Student: How does a nanobody grip a site where greasy methionines and aromatic rings lie among polar amides and charged groups? My target is a DUF4177 domain-containing protein from Cyanophyceae.

The target sequence is: MHNSIQQNVVESKQRKFQFMNVRYQLVSRGITGEISTLYVNGQQVKNFPTIDAFYNAMGQQGWEIRPLGMEQEGVYTYFVVMQREV

The starting nanobody is: QVQLQESGGGLVQAGGSLRLSCAASGSIDRIFNMGWYRQAPGKQRELVAHSLLGFMEEYADSVKGRFTISRDNAKNTVYLQMNSLKPEDTAVYYCNARQAISYSTTETYWGQGTQVTVSS

The two are predicted to dock like this:
Amino acid sequence: MHNSIQQNVVESKQRKFQFMNVRYQLVSRGITGEISTLYVNGQQVKNFPTIDAFYNAMGQQGWEIRPLGMEQEGVYTYFVVMQREV
Amino acid sequence: QVQLQESGGGLVQAGGSLRLSCAASGSIDRIFNMGWYRQAPGKQRELVAHSLLGFMEEYADSVKGRFTISRDNAKNTVYLQMNSLKPEDTAVYYCNARQAISYSTTETYWGQGTQVTVSS
């Protein structure tokens, strides 16, 4: 027997998030954080010289790195999931 | 420096449409966000819509489904198509741009604003 949840109970507001996928590669012999490539949701982004500049700009737009949302995918290559509450 | 020039405001009847334009000129490299804010008399300036990185579009709840932001990258121009206008959309509309100007610093630029008046 399937139990259906009655929807006539007052529902609390749930927190909702947007996500974006970030892939970047750093220059192996560049200045600290210098970007070789940066992709956001699969599209190349060329607006930023360093990953710190990107993080600061996205932070000002309300984006943060999702908990446990960063991993190294290869030499100087990183995958990051960022989130923003909506 | 970035200069922003708005155009397209005016008087329109409720239910009508207007299209705002904002052309960016000057040192426009590294602009990462362009959009529109508005301020009605006696109210705080509020976000209407912006285009982050040129492809991530966001809208205020009050305009979703009625307003559309778009961008012509060749002309460094952002547009706001405003359909189904309501008297509560009456405000001065300001173009906004954000630019990455140094290692970790950003700059914000504003246009002078264009009046939109929606009569009932």

Tutor: It must cover the greasy patches without stranding polar groups. Every structure and binding outcome here is computed, not measured. Numbering runs sequentially along each chain, with no antibody scheme. Each candidate is compared with the template, the best design so far.

Student: In the binder, R30 in CDR1 rests on target N47 and P49. In CDR3, the S104 backbone hydrogen-bonds to target N56, while T106 touches A57 and hydrogen-bonds to Q60. Which way does affinity move with R30→N/S104→T/T106→I?

Tutor: It is predicted to stay about level, so the template stands. N30 keeps only N47, T104 grazes N56, and I106 touches A57 and Q60 without the hydrogen bond. Binder Y103 also loses backbone bonds to target T50 and A53, at surprisingly little apparent cost.

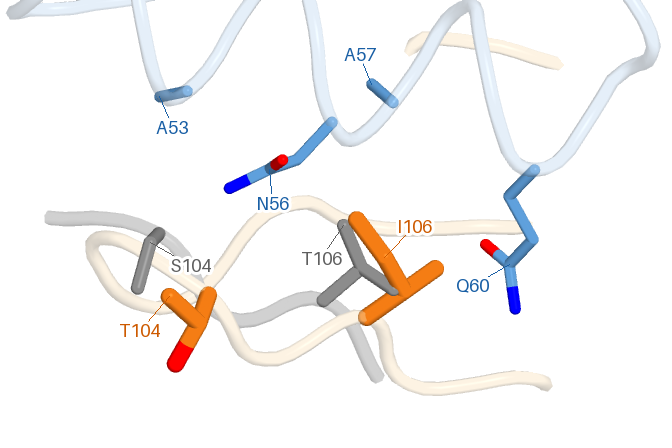
T106→I and S104→T near target A53, N56, A57 and Q60, with old side chains gray, new ones orange and target residues blue. Each close-up shows one of several predicted models, with close polar atoms joined by dashes; the description keeps to bonds found in a majority of the models.

Student: What is your verdict on S104→T alone, at that bond to N56: help, hindrance or neither?

Tutor: Neither, by prediction, and it is not kept. Threonine only brushes N56, suggesting that the bond contributes little.

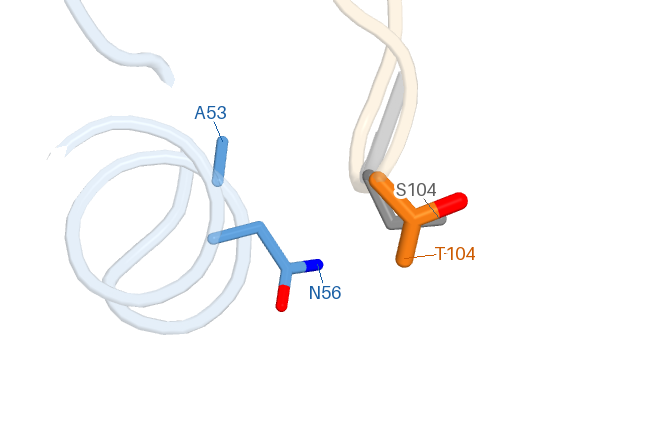
S104→T beside target A53 and N56.

Student: Binder F32 in CDR1 contacts target N47, F48, A57, M58 and Q61, while R98 in CDR3 skims Q61. Should I expect a boost from F32→T/R98→H/T106→L, which also changes the Q60 partner?

Tutor: No, expect a steep decline, with no reliable placement on the target. Threonine probably cannot fill the ring's space, but the three swaps cannot be separated.

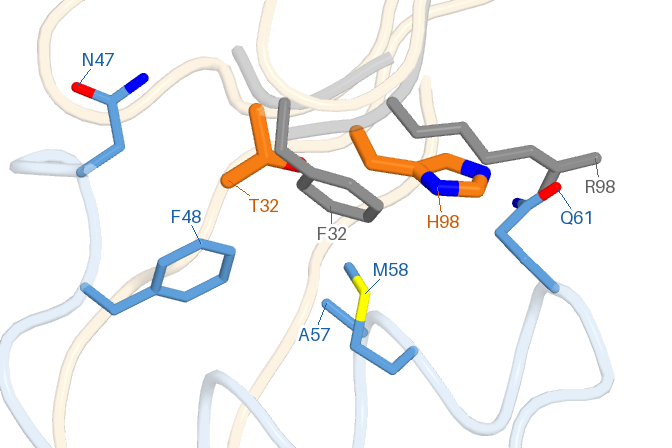
F32→T and R98→H with target N47, F48, A57, M58 and Q61.

Student: Binder F55 in CDR2 lies on target V40 and Q43. Y103 touches the target's I31 and T50 and hydrogen-bonds with its T32, T50 and A53. Is binding less tight after F55→R/Y103→F/S104→L, which also alters the N56 contact?

Tutor: Yes, far less tight in the prediction, and the arrangement becomes uncertain. Putting charge against valine or removing the tyrosine hydroxyl could each contribute.

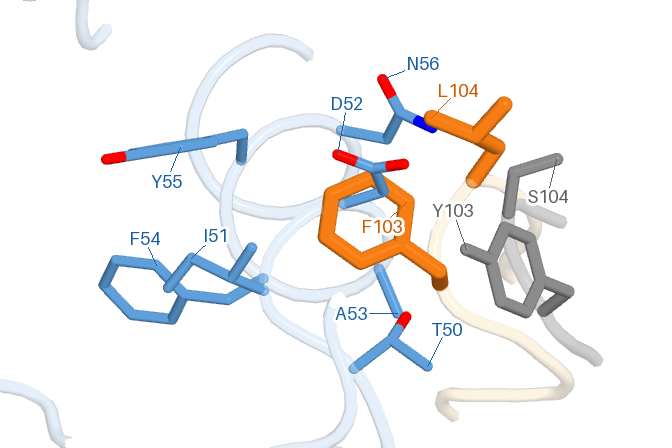
Y103→F and S104→L, overlaid on the template's pose, near target T50, D52, A53 and N56.

Student: Where does affinity go with F32→L/F55→S, replacing the binder's rings on target F48 and V40?

Tutor: Sharply downward, as modelled, with no trustworthy complex. Both swaps shrink nonpolar surface, a plausible cause, though neither is isolated.

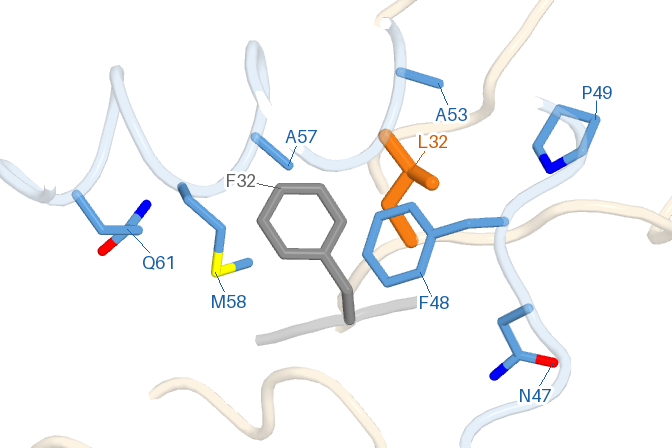
F32→L among target N47, F48, A57, M58 and Q61.

Student: Binder E58 in CDR2 forms a salt bridge with target R84, A100 in CDR3 touches F48, and T106 meets A57 and Q60. How do you judge E58→D/A100→H/T106→R?

Tutor: A large predicted hindrance, leaving the binding geometry unresolved. Histidine and arginine may crowd spaces that suit smaller residues, and aspartate has less reach.

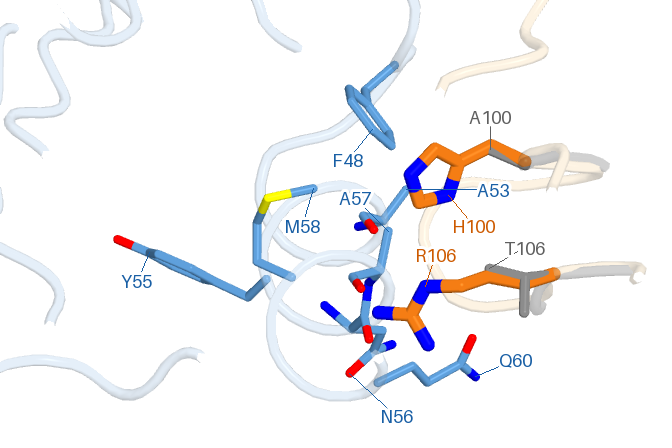
T106→R and A100→H, overlaid on the template's pose, near target F48, A57 and Q60.

Student: The backbone of binder I31 hydrogen-bonds to target N47, and Y103 has its network around T50. Should I31→H/Y103→V boost binding?

Tutor: No, a severe decline is predicted, without a dependable pose. Valine offers no side-chain hydrogen bond, and histidine might disturb CDR1. Either could matter.

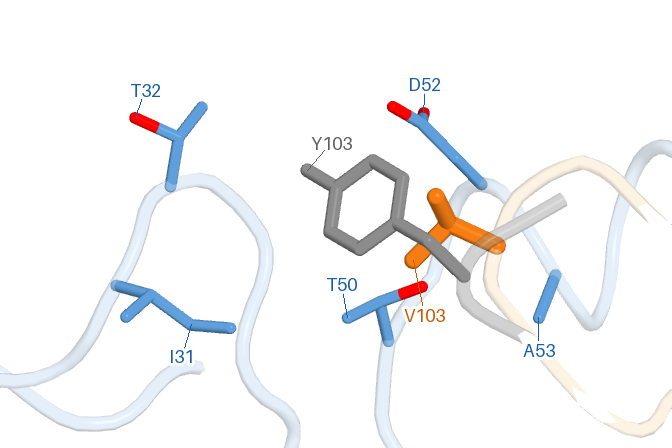
Y103→V, overlaid on the template's pose, near target I31, T32, T50, D52 and A53.

Student: Binder L52 in CDR2 sits against target M58 and Q61, and A100 against F48. Does L52→F/A100→L loosen the grip?

Tutor: Yes, predicted binding weakens and the placement is doubtful. Both residues stay greasy but grow, so I suspect crowding.

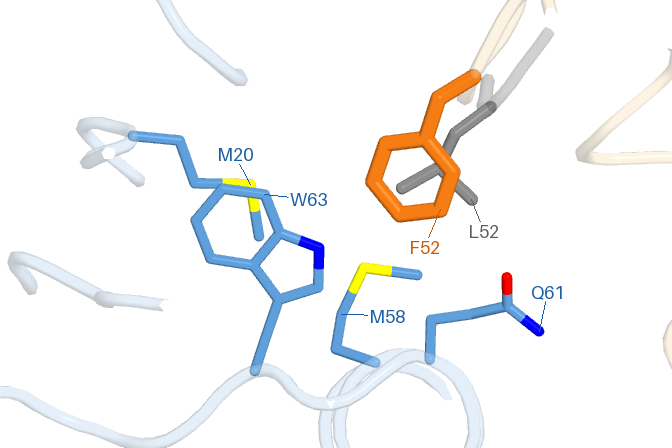
L52→F near target M20, M58, Q61 and W63.

Student: Binder M56 in CDR2 covers target M20 and W63. Which way does affinity move with I31→E/M56→Q/Y103→D, which also changes the partners of N47 and T50?

Tutor: Far downward in the model, with no convincing docking. Three largely nonpolar side chains turn polar or charged, but this candidate cannot tell us which matters.

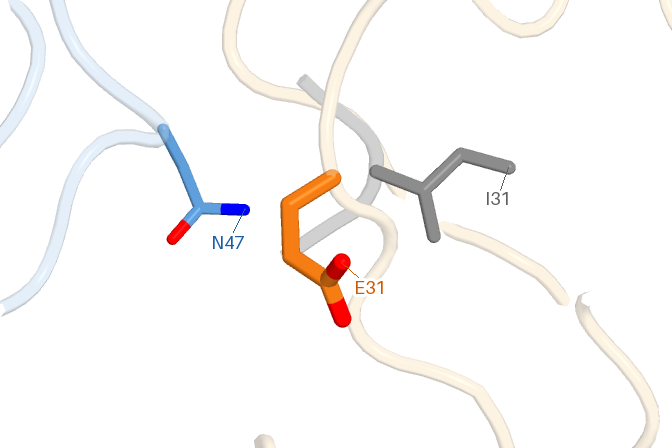
I31→E, overlaid on the template's pose, beside target N47.

Student: And your verdict on Y103→D alone, replacing the ring against target I31 and T50?

Tutor: A predicted help, and it becomes the template. D103 hydrogen-bonds to T50 and, through its backbone, to N56, while S104 loses its own N56 bond. A short polar group may fit this spot better, although it also touches target D52, a like charge, so the contacts do not fully explain the gain. The previous decline now points toward I31→E, M56→Q or both.

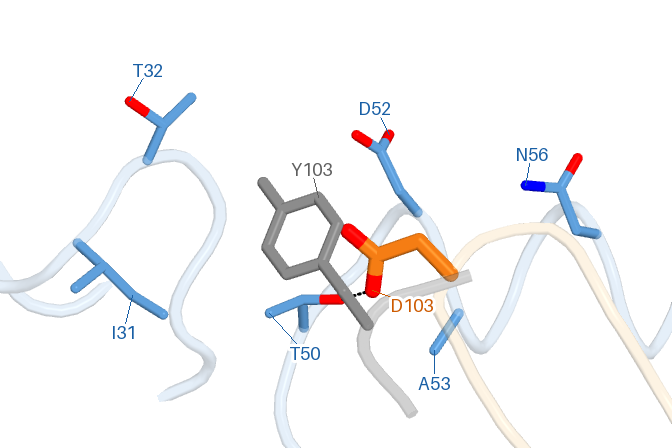
Y103→D with target I31, T32, T50, D52, A53 and N56.

Student: On this template, should I expect a boost from T106→I, where threonine touches target A57 and hydrogen-bonds to Q60?

Tutor: No, expect about the same binding, so the template stays. Isoleucine touches both without the bond, and binder L52 loses a contact with target W63. Extra nonpolar surface may offset the losses.

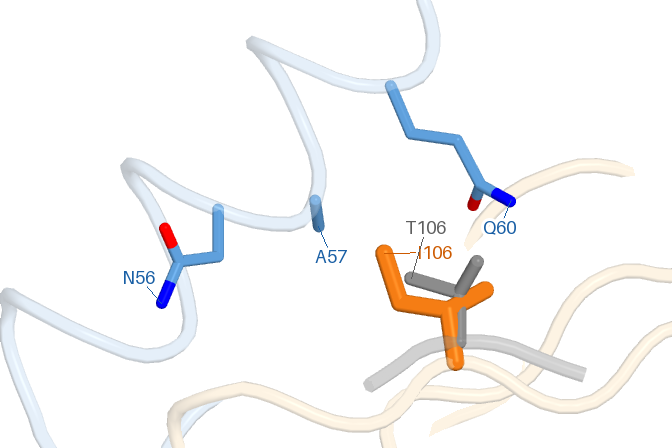
T106→I near target N56, A57 and Q60.

Student: Binder N33 in CDR1 hydrogen-bonds to target Q61. Is the target held less tightly after N33→Y/T106→I, changing both glutamine partners?

Tutor: No, more tightly by prediction, and both swaps carry forward. Y33 lies against Q61, I106 against A57 and Q60, and binder R98 gains a hydrogen bond to Q60. Binder F32 lets go of M58 and Q61, and L52 of W63. Since T106→I alone changes little, tyrosine probably drives the gain, perhaps by covering more of Q61.

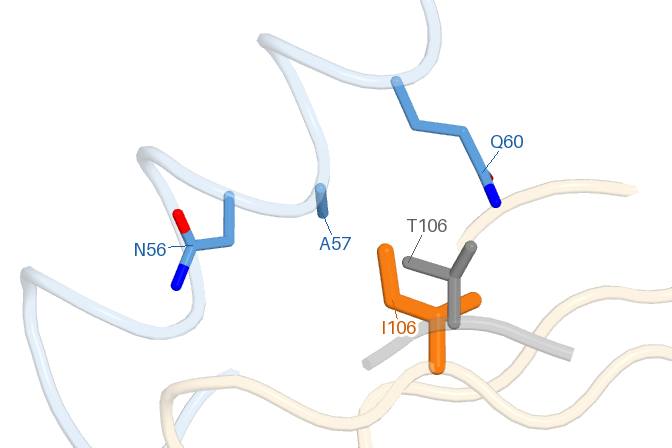
T106→I, from the paired swap, with target N56, A57 and Q60.

Student: Which direction does affinity take with F55→R alone, at the ring on target V40 and Q43?

Tutor: Steeply downward, the prediction says, and no pose is credible. This swap is isolated, so position 55 matters. The patch around V40 probably wants a nonpolar cover, which charged arginine supplies poorly.

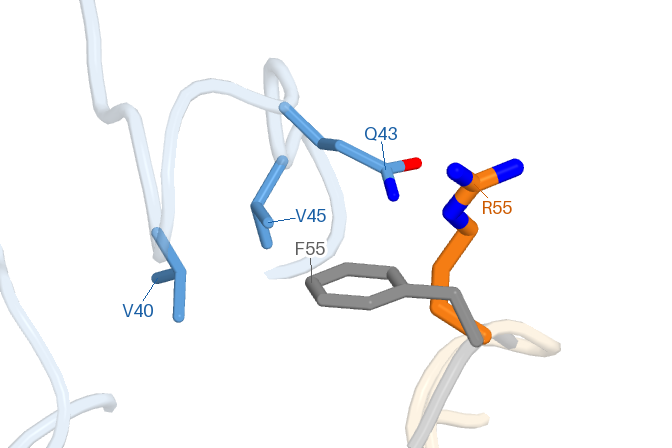
F55→R, overlaid on the template's pose, near target V40, Q43 and V45.

Student: In CDR1, R30 touches target N47 and P49, I31 bonds to N47, and F32 now rests on F48 and A57. Is R30→Y/I31→V/F32→Y a help, a hindrance or neither?

Tutor: A help, as computed, and all three enter the template. Y30 adds F48 to its contacts, V31 keeps the backbone bond, and Y32 keeps F48 and A57, though R98 loses its Q60 bond. A second ring against F48 is an appealing explanation, but no single swap can claim the credit.

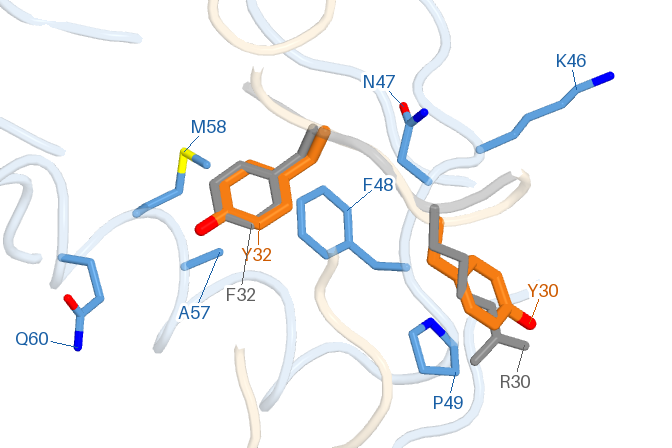
F32→Y and R30→Y around target N47, F48, P49 and A57.

Student: Should Y32→F/M56→I/E58→D boost binding? Those binder residues meet target F48 and A57, M20 and W63, and R84, respectively.

Tutor: No, expect a decline, so we keep the template. F32 adds N47, D58 retains the salt bridge, and some contacts appear elsewhere, including R98's bond to Q60. But I56 only grazes M20, V40, N41 and W63. Branched isoleucine may lack methionine's reach, though the other swaps could contribute.

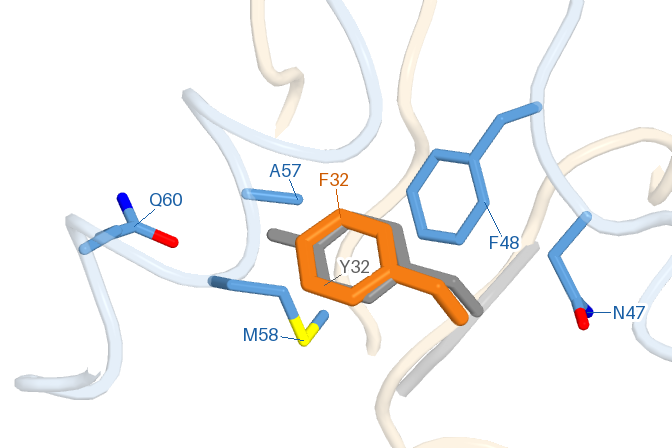
Y32→F near target N47, F48, A57 and M58.

Student: Binder D29 in CDR1 brushes target K46 and N47, and F55 covers V40 and Q43. Is binding looser after D29→E/F55→N?

Tutor: Yes, it is predicted to be looser. E29 remains peripheral, while N55 leaves V40 and scarcely reaches Q43. Losing the ring is the likelier cause, consistent with the arginine and serine candidates.

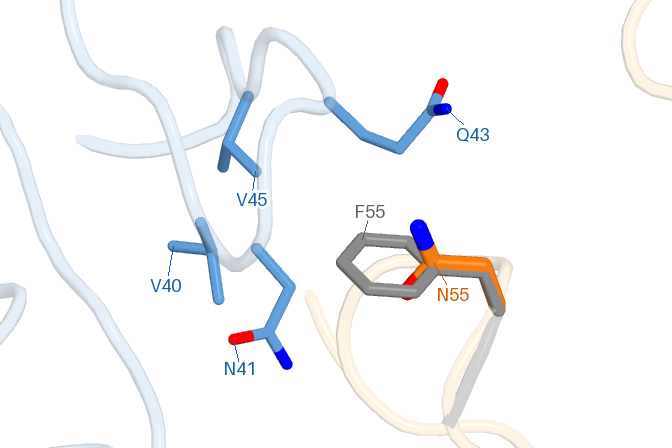
F55→N near target V40, N41, Q43 and V45.

Student: Binder L53 in CDR2 nestles among target V40, V45, F48 and M58, and Y30 and Y32 also touch F48. Where does affinity go with Y30→R/Y32→H/L53→Y?

Tutor: Far downward in the prediction, with no settled pose, so the template stays. Tyrosine may overfill leucine's pocket just as F48's other partners become more polar, but their shares are unknown.

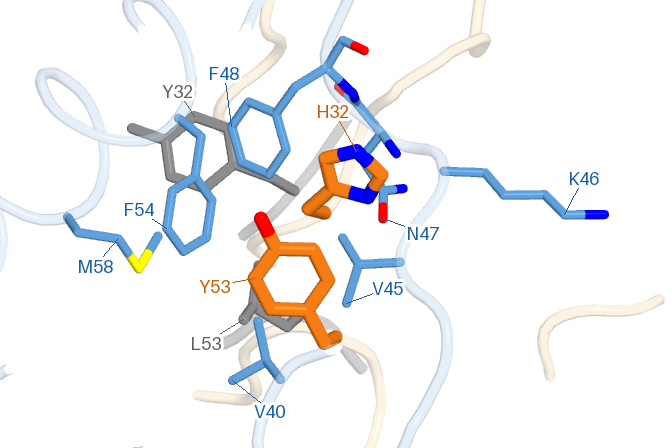
L53→Y and Y32→H, overlaid on the template's pose, near target V40, V45, F48 and M58.

Student: Which design comes out best overall?

Tutor: The one carrying R30→Y/I31→V/F32→Y/N33→Y/Y103→D/T106→I. Its predicted binding is far better than the start's, and its interface is modelled with confidence.

Its sequence is: QVQLQESGGGLVQAGGSLRLSCAASGSIDYVYYMGWYRQAPGKQRELVAHSLLGFMEEYADSVKGRFTISRDNAKNTVYLQMNSLKPEDTAVYYCNARQAISDSTIETYWGQGTQVTVSS

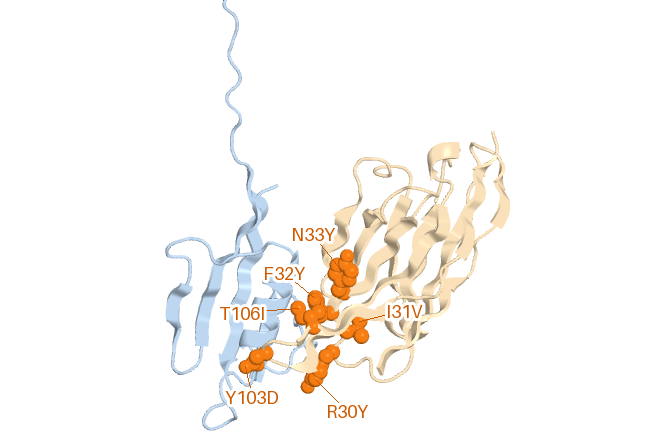
The final complex, with the target pale blue, the binder pale orange and side chains that differ from the start as orange spheres.

Student: So what does this target want from a binder?

Tutor: The predictions favor broad nonpolar cover with polar contacts alongside. In CDR1, that means tyrosines at 30 and 32 around target F48, another at 33 on Q61, and a nonpolar residue at 31 whose backbone bonds to N47. In CDR2, they favor keeping L52 and L53 against M58, F55 on V40, M56 on M20 and W63, and an acid at 58 facing R84. In CDR3, they favor small A100 by F48 and aspartate at 103 by T50, while serine or threonine serves at 104, and threonine or isoleucine at 106.

The clearest thing to avoid is arginine at 55, and small polar residues there also look poor. Shrinking the ring at 32, enlarging 52, 53 or 100, and replacing M56 all accompany predicted losses, but only in combined swaps, so those warnings are less certain.